# A helical minibinder on the sheet of a DUF503 protein

The starting design is a 74-residue minibinder that lays its second and third helices across the β-strands of the target, a DUF503 domain-containing protein from Chloroflexota.

Target sequence: MNVAVCALKFRLPENHSLKGKRQIVHSITGRLQNRFHVTAAEVEGQGLWQVCTIGIACVSNCGEHARETIEHAVAFVVEGYPDIEVLGVRMEVIPVD

Starting binder: MPSSPSSSSEERAEKKALEFLERVKRGEGLSESFRELFKAFAEEADNLSDEQALKLARALLRAYEAFKRFLEER

Co-folded model of the target and the binder:
């Protein structure tokens, strides 16, 4: 059993309201959880209109699969939301065994 | 005769991890975001043996510490 975690930090230069950001964040986290076997939530920057840090977590029996799931999830967000500007991605795989 | 040395660091680490798991389950001392992020895993612990639940608790604590590093080290 392995746990993989990721912090995806990005800007939303086209967004001009807190309500608009919350709608985008809900769309991203909801689609991540529905399409991948992950949990996702905004972990920093909740009061900011144009900066977001989304935390993503995954559990798998295989550490390579956990890492690949996170990588696919990040690619899905980047490709599905062309108006975001990625500022950074941090990831760590934590073995449970 | 005293046969008991001081508590092992292993026992303290296990206790800390299990306490963290309970914090996640109860939502105490965590931001709403971290509670949302970890609660599904904590609920899975209820379906695990005590040994596997401890392993999961250790992993969740390390995951939380990793997120704190990600958010602080930039």
């Amino acid at each position: 059993m392995n746990v993989a975690v990721c912090a995806l930090k990005f800007r939303l230069p086209e967004n001009h309201s807190l309500k608009g950001k919350r709608q985008i964040v809900h769309s991203i986290t909801g689609r991540l959880q529905n399409r991948f076997h992950v949990t996702a939530a905004e972990v920093e920057g909740q009061g900011l209109w144009q900066v977001c840090t989304i935390g993503i977590a995954c559990v798998s029996n295989c550490g390579e699969h956990a890492r690949e799931t996170i990588e696919h999830a990040v690619a899905f967000v980047v490709e599905g939301y062309p108006d975001i500007e990625v500022l950074g991605v941090r990831m760590e795989v934590i073995p449970v065994d | 005769m005293p046969s008991s040395p001081s508590s092992s660091s292993e026992e303290r680490a296990e206790k800390k991890a299990l306490e963290f798991l309970e914090r996640v389950k109860r939502g105490e001392g965590l931001s709403e975001s971290f509670r949302e992020l970890f609660k599904a895993f904590a609920e899975e612990a209820d379906n695990l043996s005590d040994e596997q639940a401890l392993k999961l608790a250790r992993a969740l604590l390390r995951a939380y510490e990793a997120f704190k590093r990600f958010l602080e080290e930039r």

From helix 2, the binder's L37 and F41 cover the target's T39, A40 and the stretch from G55 to V59, while the binder's S33 hydrogen bonds to the target's Q46 and E42 backbone. Helix 3 runs along the target's M1 to A7 and R90 to V96, with a salt bridge from binder R69 to target E92.

All structures and outcomes here are computed predictions, not laboratory findings. Substitutions are always in the binder, and the residues they touch are the target's.

## The helical face over the target's strands

The first candidate changes K to W at position 55 and A to Y at position 59. Both original residues rest on the target's V96, and A59 also meets V3. Predicted affinity shows a large decline from the running best, here the starting design. No reliable pose emerges. A tyrosine may not fit where alanine already reaches the sheet, though the tryptophan could also be responsible.

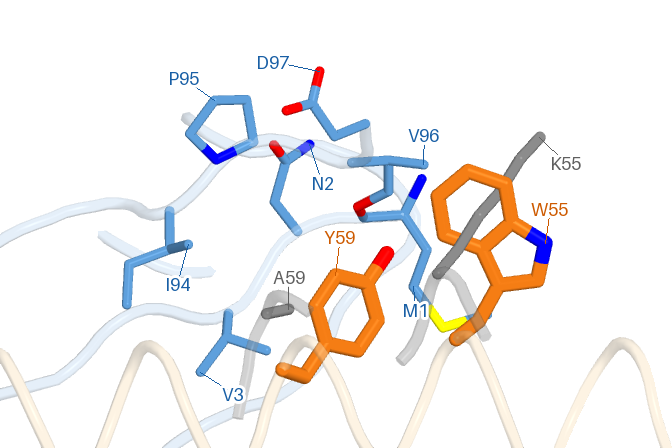
Binder A59Y and K55W near target V3 and V96, with old side chains gray, new ones orange and target residues blue. Here and below, any dashes link polar atoms that lie close in one sampled model; a bond that most other predictions lack is treated as absent in the text.

Next come L to F at position 56, which lies against the target's M1, and F to M at position 70, which spans V5, C6, A7, R90 and M91. The modelled interaction suffers. F56 only grazes M1, and M70 trades C6 and A7 for E92. Looser packing at either site may outweigh a new salt bridge from binder R74 to target E44.

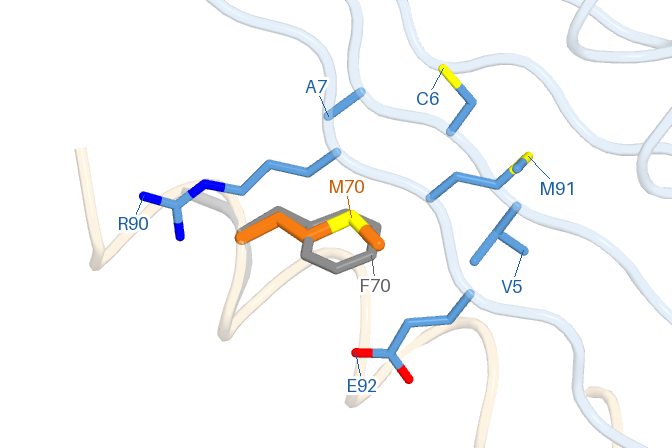
Binder F70M beside target V5 to A7 and R90 to E92.

The next candidate pairs F to M at position 41 with A to V at position 63. F41 covers the target's T39, A57, C58 and V59, while A63 brushes V3, V5 and I94. Of the two designs, the running best is the better predicted binder. V63 settles onto V3, V5 and A57, but M41 hardly reaches T39 and V59, so the loss on helix 2 may exceed the gain on helix 3.

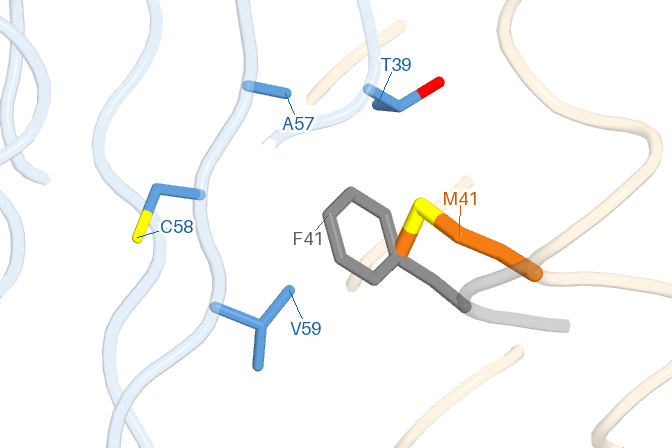
Binder F41M with target T39, A57, C58 and V59.

Another combines L to H at position 37, F to Y at 41, F to V at 70 and R to Q at 74. L37 packs on the target's T39, A40 and G55, and its backbone hydrogen bonds to T39. F41 and F70 sit as before, and R74 has no stable partner. Computed affinity falls steeply, and the binder cannot be placed with confidence. Adding polar groups over a mostly nonpolar patch is one plausible cause.

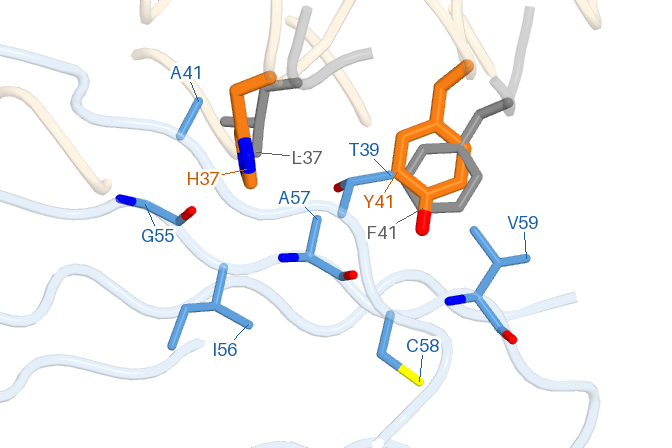
Binder L37H and F41Y near target T39 and G55 to V59.

Then come R to F at position 62, which leans on the target's I94, and F to V at position 70, with its broad contact from V5 to R90 and M91. The predicted interaction suffers badly. F62 packs on V96 instead, V70 keeps only R90, and contacts shift along both helices. The binder may be reseating, but neither substitution can be singled out.

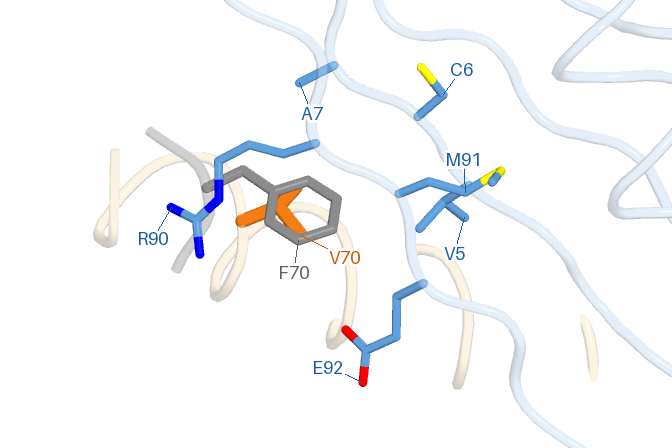
Binder F70V with target V5 to A7 and R90 to E92.

## Along helix 3 and across to helix 2

This candidate has A to G at position 59 and F to L at position 67. A59 touches the target's V3 and V96, and F67 touches V5, C6 and G55. Between this variant and the running best, the predicted better binder is the variant, by a wide margin. G59 only skims the target, and L67 packs on V5 and A7. Elsewhere, binder K55, L56 and A63 gain packing on target D97, V59 and V5, respectively. Less bulk may let helix 3 lie closer to the sheet. Both substitutions carry forward in the new running best.

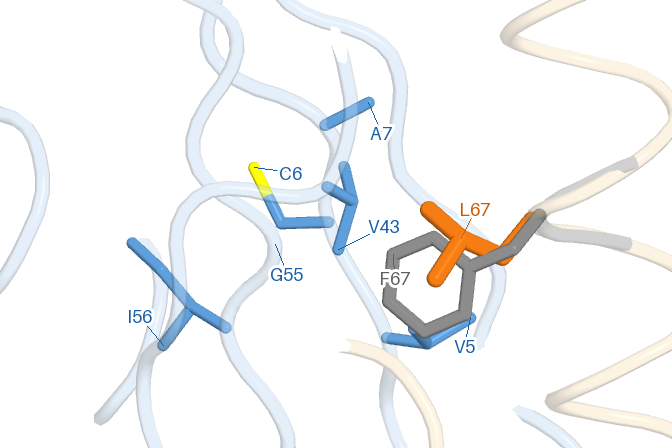
Binder F67L among target V5, C6, A7 and G55.

On that background come E to M at position 36, L to N at 37, L to V at 60 and A to N at 66. L37 now reaches the target's I56 and A57 as well, and A66 packs on E92. E36 lightly touches T39 and A41, as L60 does V3 and V59. Predicted affinity drops far below the running best, with no dependable pose. Asparagine in place of the closely packed leucine is a reasonable suspect, since burying an unpaired amide is costly.

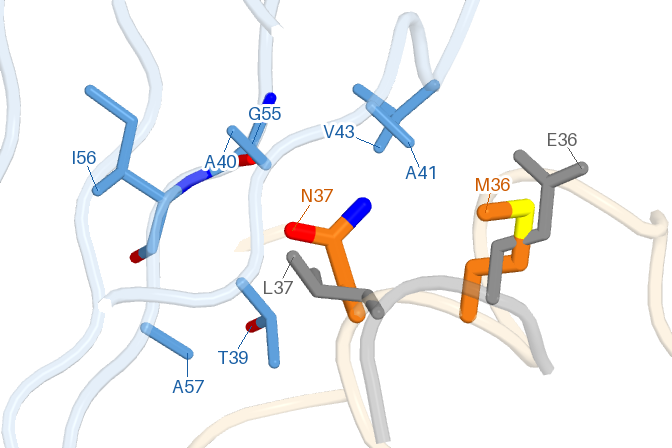
Binder L37N and E36M near target T39 to A41 and G55 to A57.

Next are E to K at position 44, which has no lasting target contact, and G to A at position 59, which skims the target's V3, I94 and V96. The interaction is predicted to suffer. K44 still finds no partner, A59 packs on V3 and V96 again, and binder L71 loses target T53. Even a methyl group may hold the helix off the sheet, although the charge reversal could contribute.

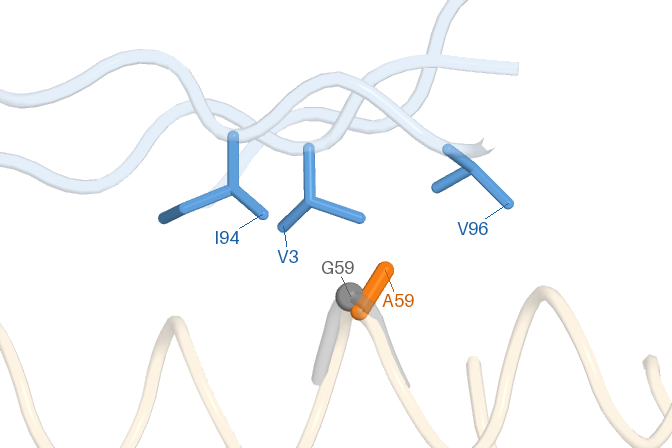
Binder G59A facing target V3, I94 and V96.

The following candidate makes K to I at position 55, A to W at 66, L to Y at 67 and L to R at 71. In the running best, K55 touches the target's V96 and D97, A66 touches E92, L67 touches V5 and A7, and L71 touches V43, E44 and T53. Of the pair, the running best is expected to bind far better. I55 keeps only V96, W66 spreads over V5 to A7, Y67 moves to V43, and R71 swaps its packing for a hydrogen bond to the V43 backbone. The added bulk seems to rearrange the fit.

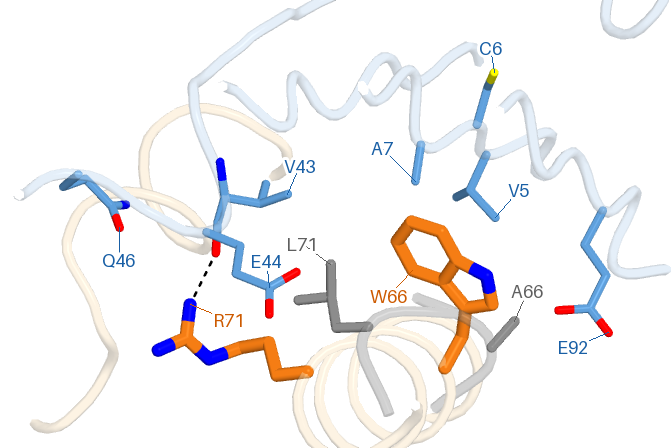
Binder A66W and L71R with target V5 to A7, V43, E44 and E92.

## Helix 2 and its neighbours

Here the substitutions are L to M at position 37, L to S at 56, L to K at 67 and E to K at 73. L37 lies on the patch around the target's T39, L56 on M1 and V59, and L67 on V5 and A7, while E73 forms a salt bridge with R90. Modelled affinity declines sharply, and no convincing pose is found. Lysines facing a nonpolar strand and an arginine could both be unfavorable, as could the lost leucine packing.

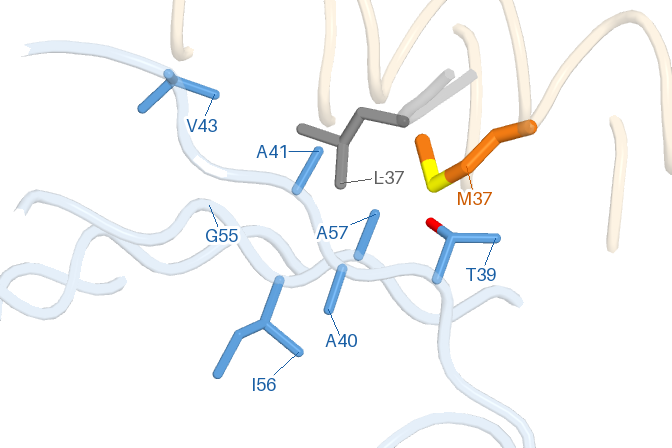
Binder L37M, with the variant laid onto the earlier design's pose, near target T39, A40 and G55 to A57.

Another candidate takes L to F at position 37, F to L at 41, L to A at 60 and E to T at 73. L37 and F41 share the target's T39 and A57, L60 brushes V3 and V59, and E73 pairs with R90. The computed interaction suffers heavily. F37 keeps the leucine's contacts and adds the target's A41, but L41 barely reaches V59, A60 loses touch, and T73 cannot form the salt bridge. The larger ring at 37 may lift its neighbour away.

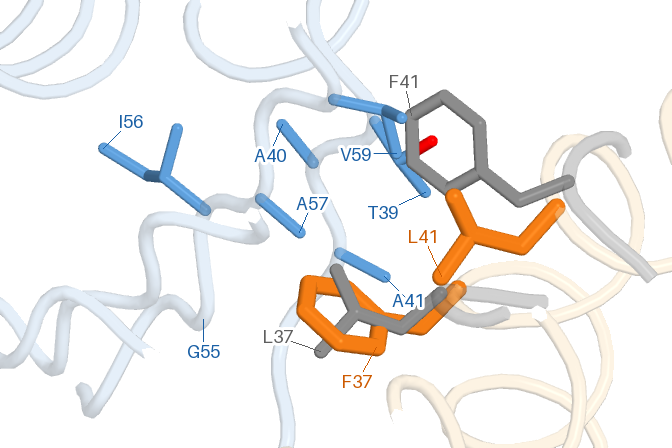
Binder L37F and F41L over target T39 to A41, G55 to A57 and V59.

Next, L to T at position 37 and F to K at position 41 replace the side chains covering the target's T39, A40 and G55 to V59. The predictions strongly prefer the running best to this variant, whose placement is uncertain. With only these positions changed, the result suggests that this patch needs nonpolar cover from at least one of them.

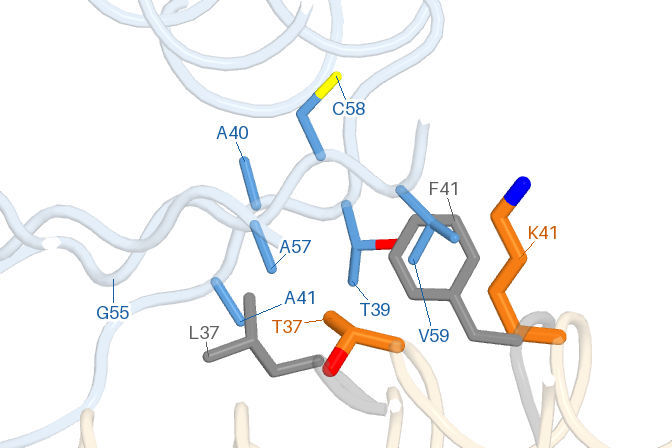
Binder L37T and F41K near target T39, A57 and V59.

Then come F to M at position 38, which grazes the target's A57, and S to N at position 49, a loop residue with no steady contact. Predicted affinity declines from the running best. Neither new side chain holds on to the target, and the contacts do little to explain the result.

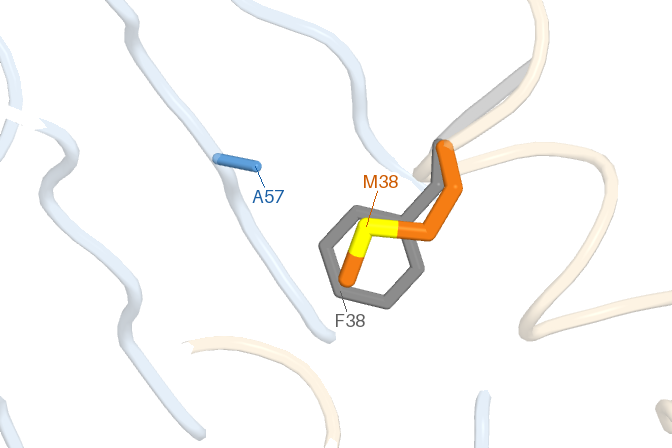
Binder F38M near target A57.

## The ends of helix 3 and the patch under helix 2

This candidate combines Q to H at position 52, L to R at 60, L to M at 71 and E to Q at 73. Q52 just touches the target's M1, and L60 just touches V3 and V59. L71 packs on V43, E44 and T53, and E73 pairs with R90. The modelled interaction suffers greatly, leaving no trustworthy pose. A charge beside the valines or the neutralized salt bridge could each be responsible.

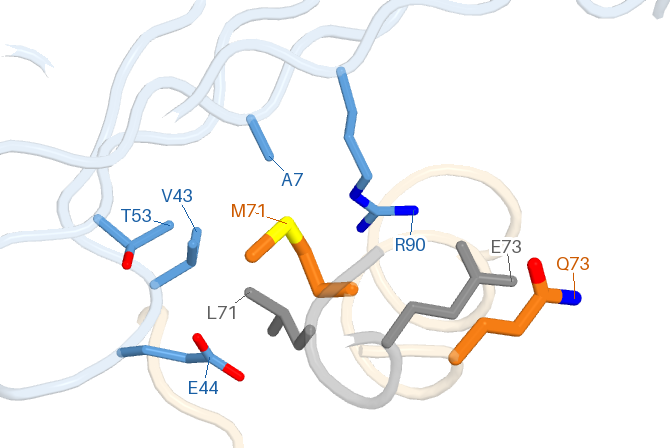
Binder L71M and E73Q near target V43, E44, T53 and R90.

Next are F to L at position 41, R to M at 58, F to I at 70 and R to Q at 74. F41 covers the target's T39 and A57 to V59, R58 grazes V96, and F70 packs on A7 and R90 to E92. R74 forms a salt bridge with the target's E44 but sits near the positive K9. Of the two, the variant is the better predicted binder, and it becomes the running best with all its substitutions.

L41 holds T39, A57 and V59, M58 still grazes V96, I70 keeps R90, and Q74 brushes A7, K9 and T53. Binder F38 gains target V5, while binder S33 loses its hydrogen bonds. Relieving the repulsion with K9 may help, but no substitution is isolated. L41 packs better here than it does beside F37, so its fit appears to depend on its neighbours.

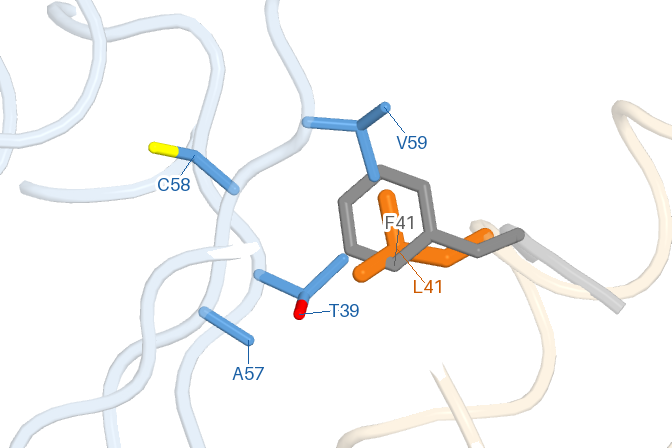
Binder F41L on target T39, A57, C58 and V59.

The next candidate has E to M at position 36, which packs on the target's A41, and L to T at position 71, which packs on V43 and E44. Computed affinity slips below the running best. Both new side chains make only glancing contact. The binder's S33 hydrogen bonds return, apparently without making up for the lost packing.

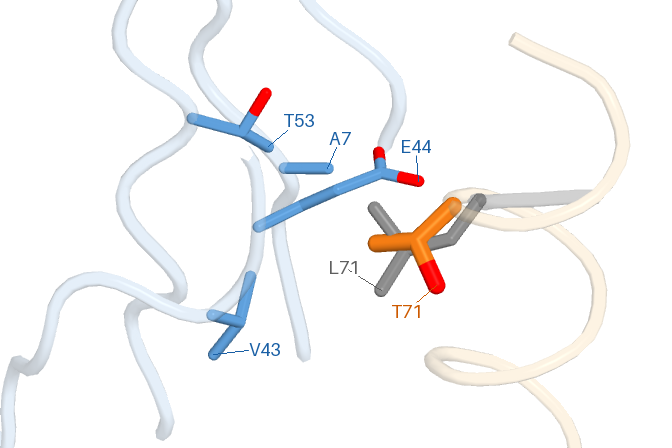
Binder L71T with target A7, V43, E44 and T53.

Another makes L to H at position 41, L to A at 48, E to R at 73 and Q to R at 74. L41 sits on the target's T39, A57 and V59, L48 grazes M1, E73 pairs with R90, and Q74 brushes A7, K9 and T53. The predicted interaction suffers severely. H41 loses A57, A48 and R74 make no stable contact, and R73 puts a positive charge beside R90. Binder L37 also loses the target's G55 to A57. Repulsion and poorer nonpolar cover probably both play a part.

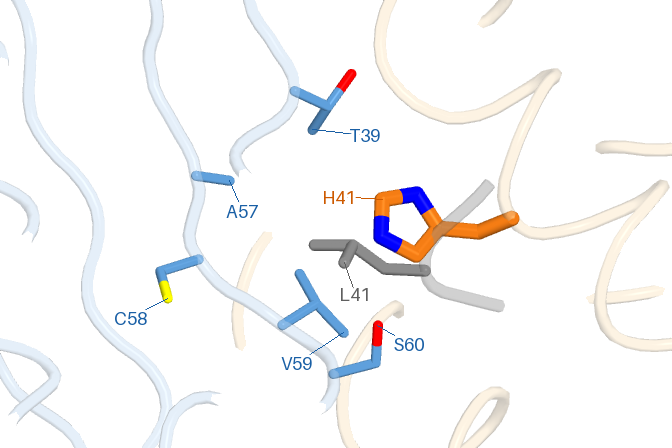
Binder L41H near target T39 and A57 to S60.

## What this target wants from a binder

The best design overall carries F41L, R58M, A59G, F67L, F70I and R74Q. It has a confidently modelled interface and is predicted to bind far better than the start.

Final binder: MPSSPSSSSEERAEKKALEFLERVKRGEGLSESFRELFKALAEEADNLSDEQALKLAMGLLRAYEALKRILEEQ

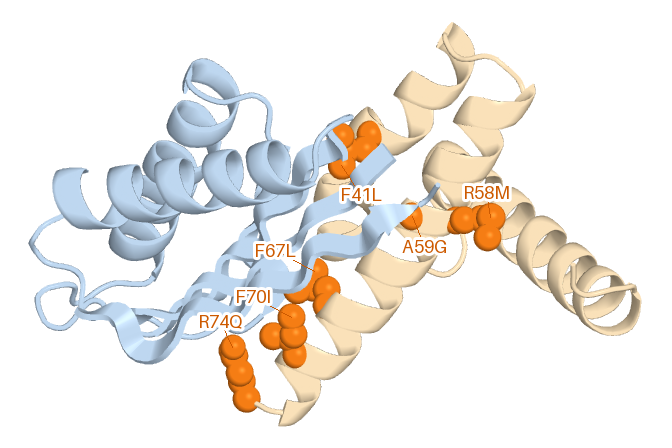
The final complex, with the target pale blue, the binder pale orange and side chains that differ from the start as orange spheres.

The predictions favor moderately sized nonpolar side chains lying close against the sheet. On helix 2, that means leucines at binder positions 37 and 41 over the target's T39, A57 and V59, with binder F38 reaching target V5. Every candidate that replaces L37 fares much worse, though always with other substitutions present.

On helix 3, they favor glycine at 59 and alanines at 63 and 66, along with leucines at 56, 67 and 71 and isoleucine at 70. Binder K55 and R62 pack on the target's strand and tail from I94 to D97. Complementary charges border this surface, with binder R69 opposite target E92 and binder E73 opposite target R90.

The predictions argue against added bulk at binder positions 59, 66 and 67, polar or charged side chains at 37 and 41, and a positive charge facing the target's R90. Since the substitutions all come in groups, these preferences are better supported as a pattern than at any single position.